Mutational analysis of a nanobody designed against a bacterial methyltransferase

Target methyltransferase sequence: MPSTYEKIYAVVKKIPYGRVATYGQVAGLAGIPRQARQVGYALNHLTDNDIPWHRVINARGEISGRSNPDYARLQRILLEEEGITFSPDGRTSLTRFLWKP

Starting nanobody sequence: EVQLVESGGGLVEAGGSLRLSCVASGLALSVLSMAWFRQVPGQEREFVSHINWDGSRTYYADSVKGRFTISRDNAKNAMYLQMNELKPDDTAVYYCAAIPPGSTGIRRPPKYVFWGQGTQVTVSS

The site comprises a loop, target residues L46 to I51, and the helical residues W53, D70, Y71, R73, L74, I77, L78 and E81. Numbering is sequential along each chain and follows no antibody scheme. All structures and binding changes described here are computational predictions, not observations.

In the starting nanobody, L27, A28, V31 and L32 of CDR1 cover the target surface around D70 and L74, and the G26 backbone hydrogen-bonds to target R73. In CDR3, P100 and F114 meet the target's aliphatic helix residues, while G102, T104 and K111 make polar contacts with its loop. R57 of CDR2 forms a salt bridge with target D48. Each round mutates the incumbent, the best nanobody so far, and is compared with it.

Round 1 introduces L27Y+V113F, and the result is a steep decline in predicted binding. The model cannot place the variant reliably. In the incumbent, L27 lies against target D70, R73 and L74, while V113 in CDR3 only grazes target L78 and E81. Aromatic rings may be too bulky here, although the two effects cannot be separated.

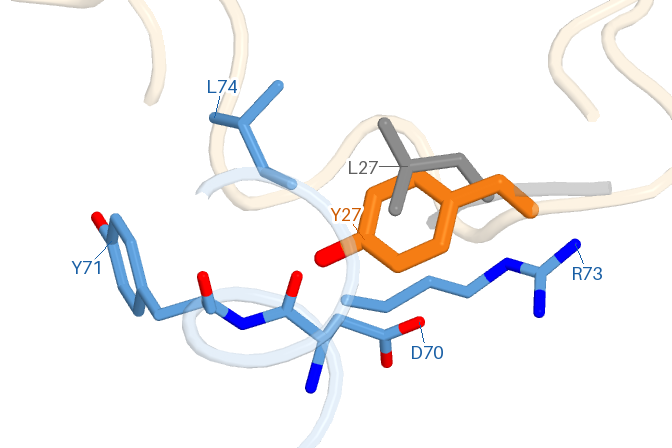
L27Y overlaid on the earlier pose near target D70, Y71, R73 and L74, with the old side chain gray, the new one orange and target residues blue. The close-ups each come from a single predicted structure, whose polar contacts are dashed; the text follows the consensus of the predictions, so the two can differ.

Round 2 compares V31N+G102H with the incumbent, and the computed outcome is strongly negative, with no dependable binding geometry. V31 offers a nonpolar surface to target D70, Y71 and L74, which asparagine would make polar. G102 pairs backbone to backbone with target N49 and D50, a close approach that may leave no room for histidine.

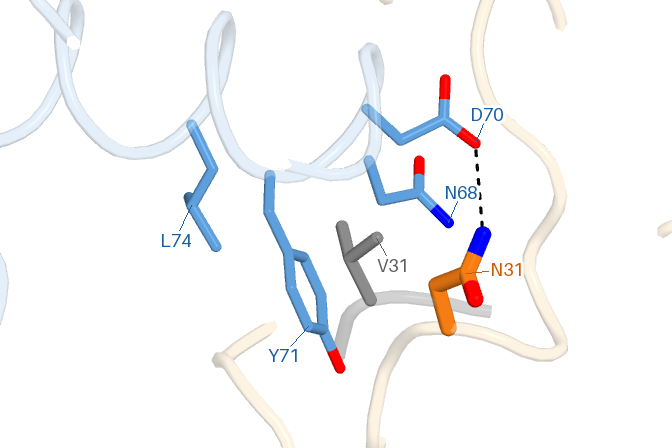
V31N beside target N68, D70, Y71 and L74.

In round 3, A28S+W53Q+S103V+V113T is predicted to bind more strongly than the incumbent. Binder W53 in CDR2 only brushes target Y71, whereas the glutamine replacing it forms a hydrogen bond to that tyrosine. S28 keeps the alanine's contact with target D70, positions 103 and 113 stay peripheral, and the R57 salt bridge to target D48 is lost. The new hydrogen bond is a plausible source of the gain, but no mutation is tested alone. All four are carried forward.

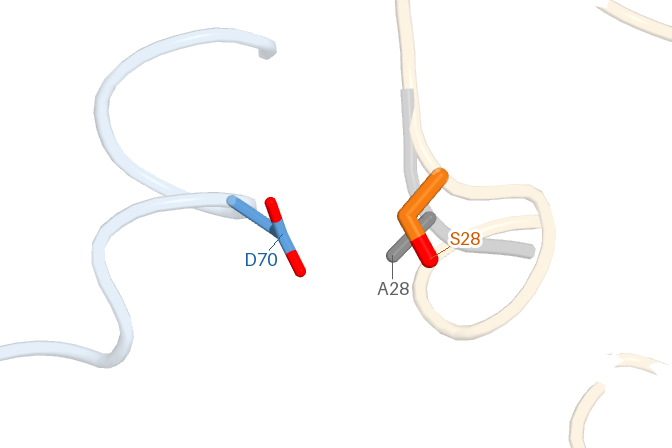
A28S beside target D70.

Round 4 examines P100L+G102I+T104S+T113S, which severely impairs predicted binding and leaves the arrangement of the complex uncertain. The set removes the proline resting on target L78, adds a branched side chain at the backbone pairing, and trims T104, which hydrogen-bonds to target D50. T113 has little contact to lose. Altered CDR3 geometry is a reasonable suspect, since proline and glycine both shape loops.

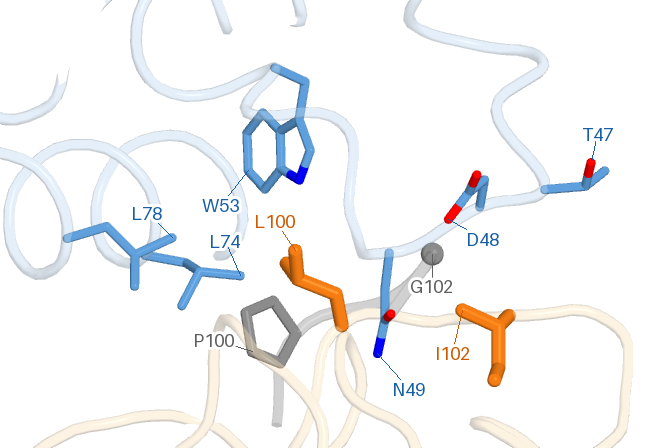
G102I and P100L with target T47, D48, N49, W53, L74 and L78.

For P100E+T113A in round 5, predicted affinity is reduced. E100 retains the contact with target L78 and also reaches target W53, but A113 loses the threonine's slight contact with target L78 and E81, and the hydrogen bond from binder Q53 to target Y71 disappears. That loss, or the cost of placing a carboxylate against hydrophobic residues, may outweigh the added contact.

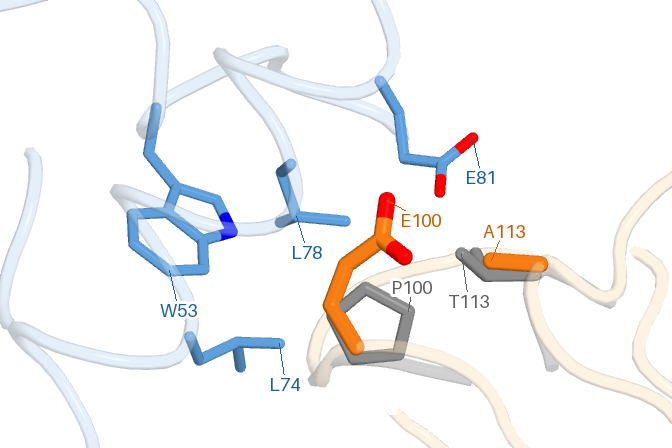
P100E and T113A with target W53, L74, L78 and E81.

Round 6 introduces G26S+S28A+G102L+T113I, and predicted binding falls sharply. No reliable complex emerges. S28A restores the starting residue beside target D70, and position 113 is marginal. The likelier causes are the two glycine replacements, because both glycines engage the target through their backbones and may need conformations that other residues adopt less readily.

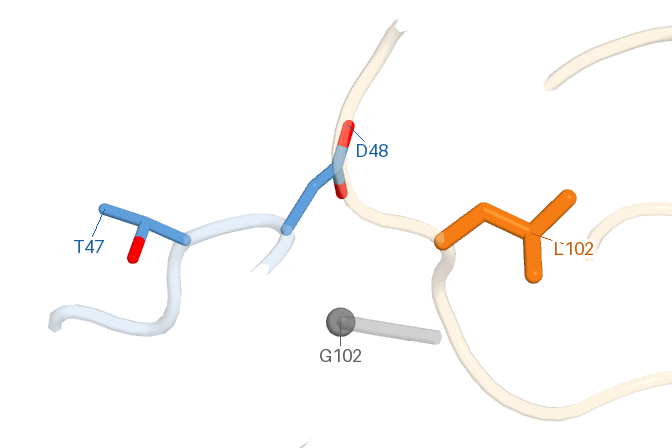
G102L overlaid on the earlier pose near target T47 and D48.

Round 7 sets V31D+R57K+G102R+T104R against the incumbent; the computed outcome is heavily unfavorable, and the binding mode is unresolved. Arginines might seem suited to target D48 and D50, but they replace small residues that already hydrogen-bond to this loop. V31D also puts a negative charge where valine meets target D70. R57 has no persistent contact in the incumbent.

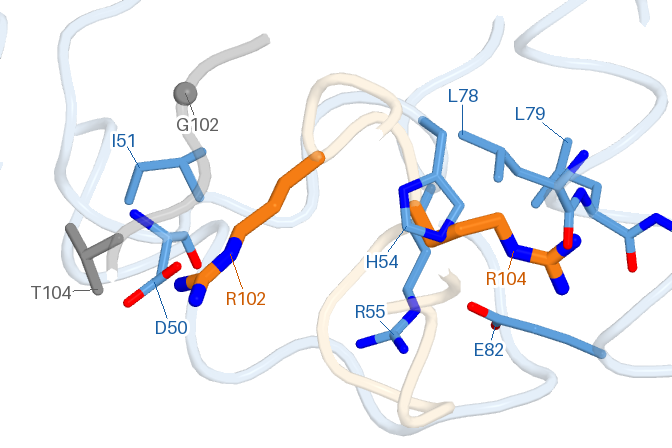
G102R and T104R overlaid on the earlier pose, with target D50, I51, H54, R55, L78 and E82.

In round 8, V31I+G102R+V103S+T104R is predicted to be far weaker than the incumbent, again without a trustworthy placement. Position 31 now stays hydrophobic and 103 returns to its starting serine. The arginine pair shared with round 7 is therefore the natural suspect, suggesting that charge complementarity cannot replace a close fit to the target loop.

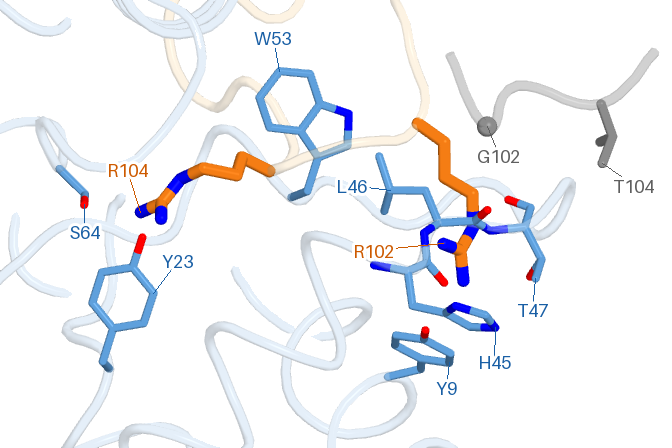
G102R and T104R overlaid on the earlier pose, with target H45, L46, T47 and W53.

Round 9 examines G26E+L27M+Q53V+P100V, which greatly weakens predicted binding and yields no credible complex. Valine cannot reproduce the Q53 side-chain hydrogen bond to target Y71. The other mutations alter the G26 and L27 segment beside target R73 and remove the proline at target L78, so several contacts are at risk together.

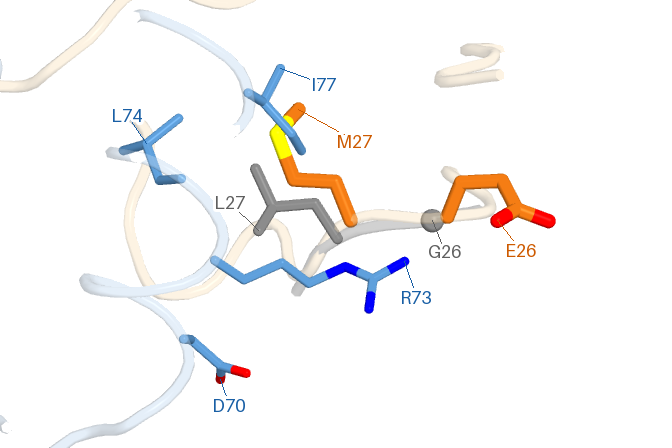
L27M and G26E with target D70, R73, L74 and I77.

For L27I+G102N+T104F+F114I in round 10, predicted affinity is badly compromised, and the model settles on no clear geometry. Phenylalanine lacks the hydroxyl that T104 offers target D50, and G102 again acquires a side chain. The isoleucines preserve hydrophobicity but reshape the surfaces that L27 and F114 present to target L74.

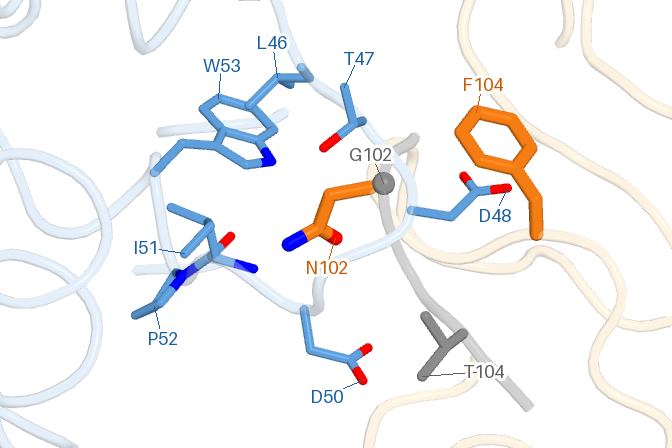
G102N and T104F overlaid on the earlier pose near target L46 to D48 and D50 to W53.

Round 11 introduces Q53M+G102D+T104Q+F114Q, giving a large drop in predicted binding and no dependable structure. Methionine removes the amide that bonds to target Y71, while Q114 puts a polar group where phenylalanine covers target L74 and I77. D102 may be repelled by the acidic target loop, and Q104 may be too long to bond as threonine does.

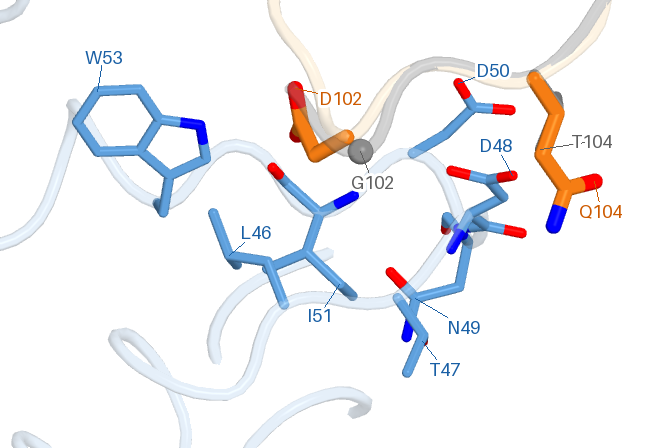
G102D and T104Q overlaid on the earlier pose near target L46 to I51 and W53.

Round 12 compares S28T+V31S+L32V+Q53S with the incumbent, and the computed outcome is markedly negative, with the placement in doubt. T28 adds a methyl group beside target D70, while the other side chains shrink. V31 and L32 both touch target L74 and Q53 reaches target Y71, so shorter residues may leave this helix poorly covered.

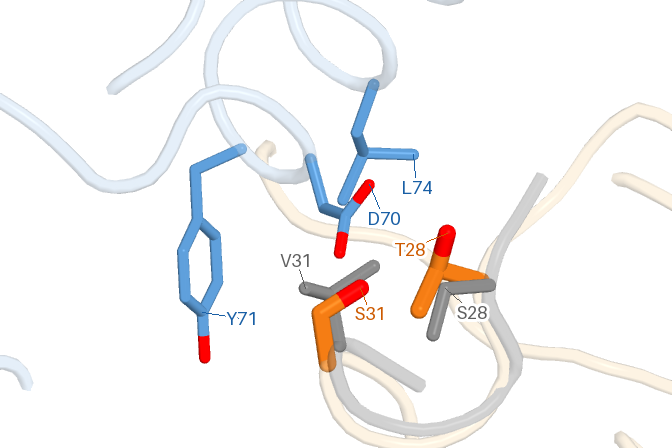
V31S and S28T overlaid on the earlier pose near target D70, Y71 and L74.

In round 13, G26Y+L27W+Q53R+F114Y is predicted to be much weaker than the incumbent and cannot be positioned with confidence. Large rings may crowd the segment of CDR1 lying against target R73 and L74. The variant also replaces the amide bonded to target Y71 with a longer, charged group and adds a hydroxyl near target L74 and I77.

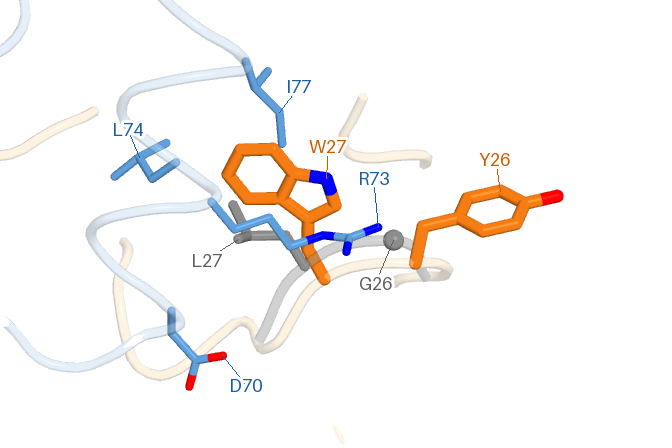
L27W and G26Y overlaid on the earlier pose near target D70, R73, L74 and I77.

Round 14 examines G26D+V31F+L32H+F114W, which substantially impairs predicted binding and leaves the complex ill defined. V31, L32 and F114 all converge on target L74, and enlarging them together may overfill that space. Any attraction between D26 and target R73, which the glycine backbone already engages, does not appear to compensate.

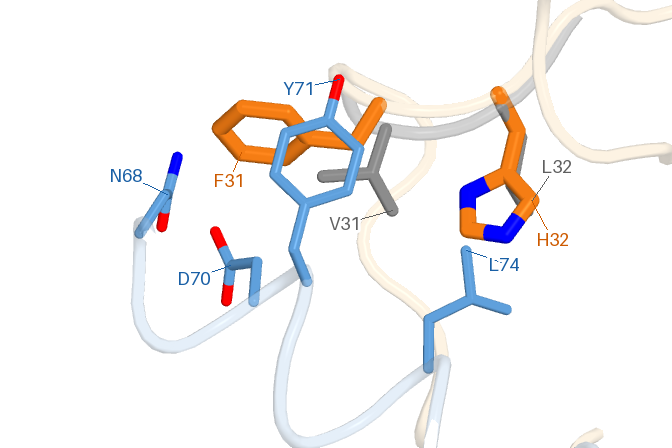
V31F and L32H overlaid on the earlier pose near target N68, D70, Y71 and L74.

For S33G+T104S in round 15, predicted affinity is improved. S104 preserves the backbone and side-chain hydrogen bonds to target D50 and the contact with target D48, although it no longer nestles against D50. Position 33 in CDR1 has no lasting target contact before or after, yet binder P101 gains contact with target W53. The smaller residues may let CDR3 settle differently, but neither can be credited alone. Both are carried forward, and this result suggests that T104S is not the main problem in round 4.

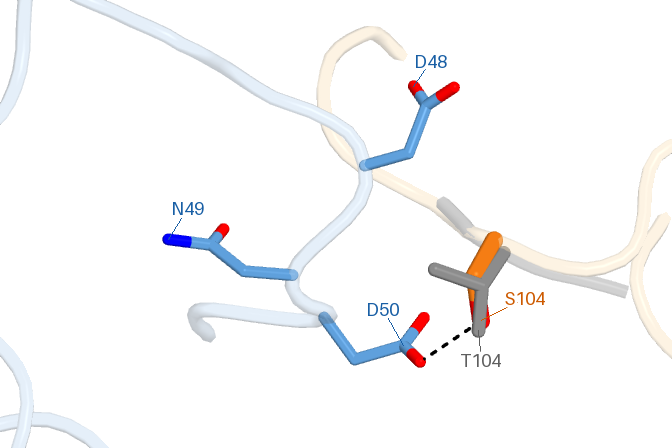
T104S with target D48, N49 and D50.

Round 16 introduces L27H+L32Q+P101D+V103I, and predicted binding declines steeply, with no reliable placement. In the incumbent, L27 touches target R73, L74 and I77, and L32 touches target L74. P101 rests against target L46 and W53, with a backbone hydrogen bond to the latter. Making these three binder residues polar probably costs more than the change at peripheral V103.

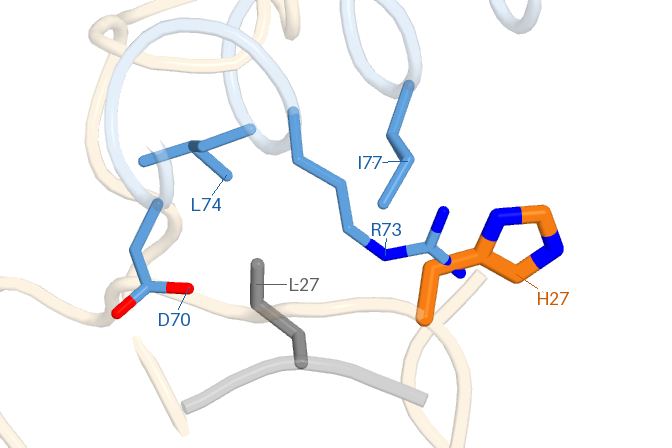
L27H overlaid on the earlier pose near target D70, R73, L74 and I77.

Round 17 sets G26F+V31Q against the incumbent; the computed outcome is strongly negative, and the nanobody shifts on the target. F26 leans on target R73 in place of the glycine's backbone hydrogen bond. Q31 leaves target D70 and L74, keeps Y71, and contacts target W53, including through a backbone hydrogen bond. Binder N52, R57 and P100 gain polar contacts with target T47, D48 and N49, respectively. However, L27 loses target R73, and the hydrogen bonds from binder Q53 to target Y71 and from P101 to target W53 disappear. The new contacts apparently do not make up for those displaced.

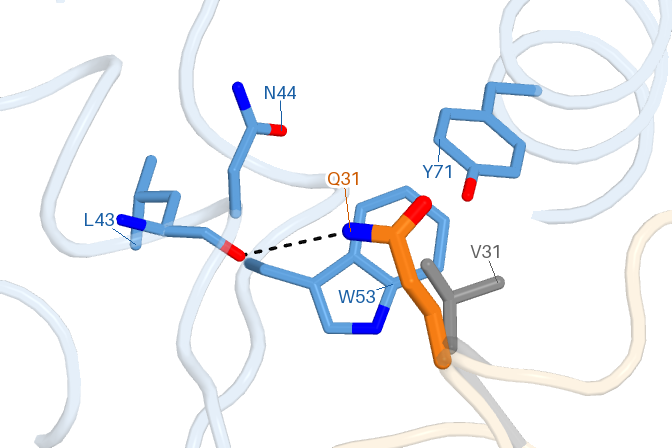
V31Q with target L43, N44, W53 and Y71, with the old binder overlaid on the new pose.

The best design overall is that of round 15, carrying A28S+S33G+W53Q+S103V+T104S+V113T. It is predicted to bind far better than the starting nanobody, with moderate confidence in the modelled interface.

Final nanobody sequence: EVQLVESGGGLVEAGGSLRLSCVASGLSLSVLGMAWFRQVPGQEREFVSHINQDGSRTYYADSVKGRFTISRDNAKNAMYLQMNELKPDDTAVYYCAAIPPGVSGIRRPPKYTFWGQGTQVTVSS

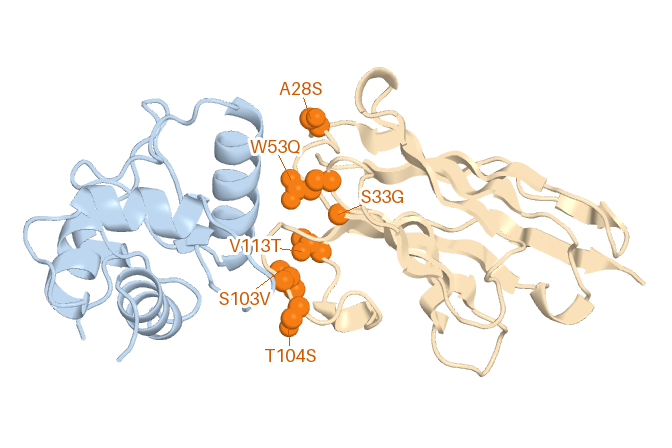
The final complex, with the target pale blue, the binder pale orange and side chains that differ from the start as orange spheres.

The predictions favor a binder that covers the target's L74, I77 and L78 with closely fitting hydrophobic residues: leucines at 27 and 32, valine at 31, proline at 100 and phenylalanine at 114. Proline at 101 meets target L46 and W53, a small residue at 28 sits beside target D70, and glutamine at 53 supplies a hydrogen bond to target Y71. The target's acidic loop is best met by glycine at 102 for backbone pairing, a small hydroxyl residue at 104, and K111 for a salt bridge to D50. Glycine at 26 holds target R73 through its backbone, whereas the R57 salt bridge appears dispensable.

The predictions disfavor replacing either contact glycine, placing long or bulky side chains at 104, and surrounding target L74 with polar, oversized or shortened residues. Because every round combines mutations, these preferences are inferences from sets of changes.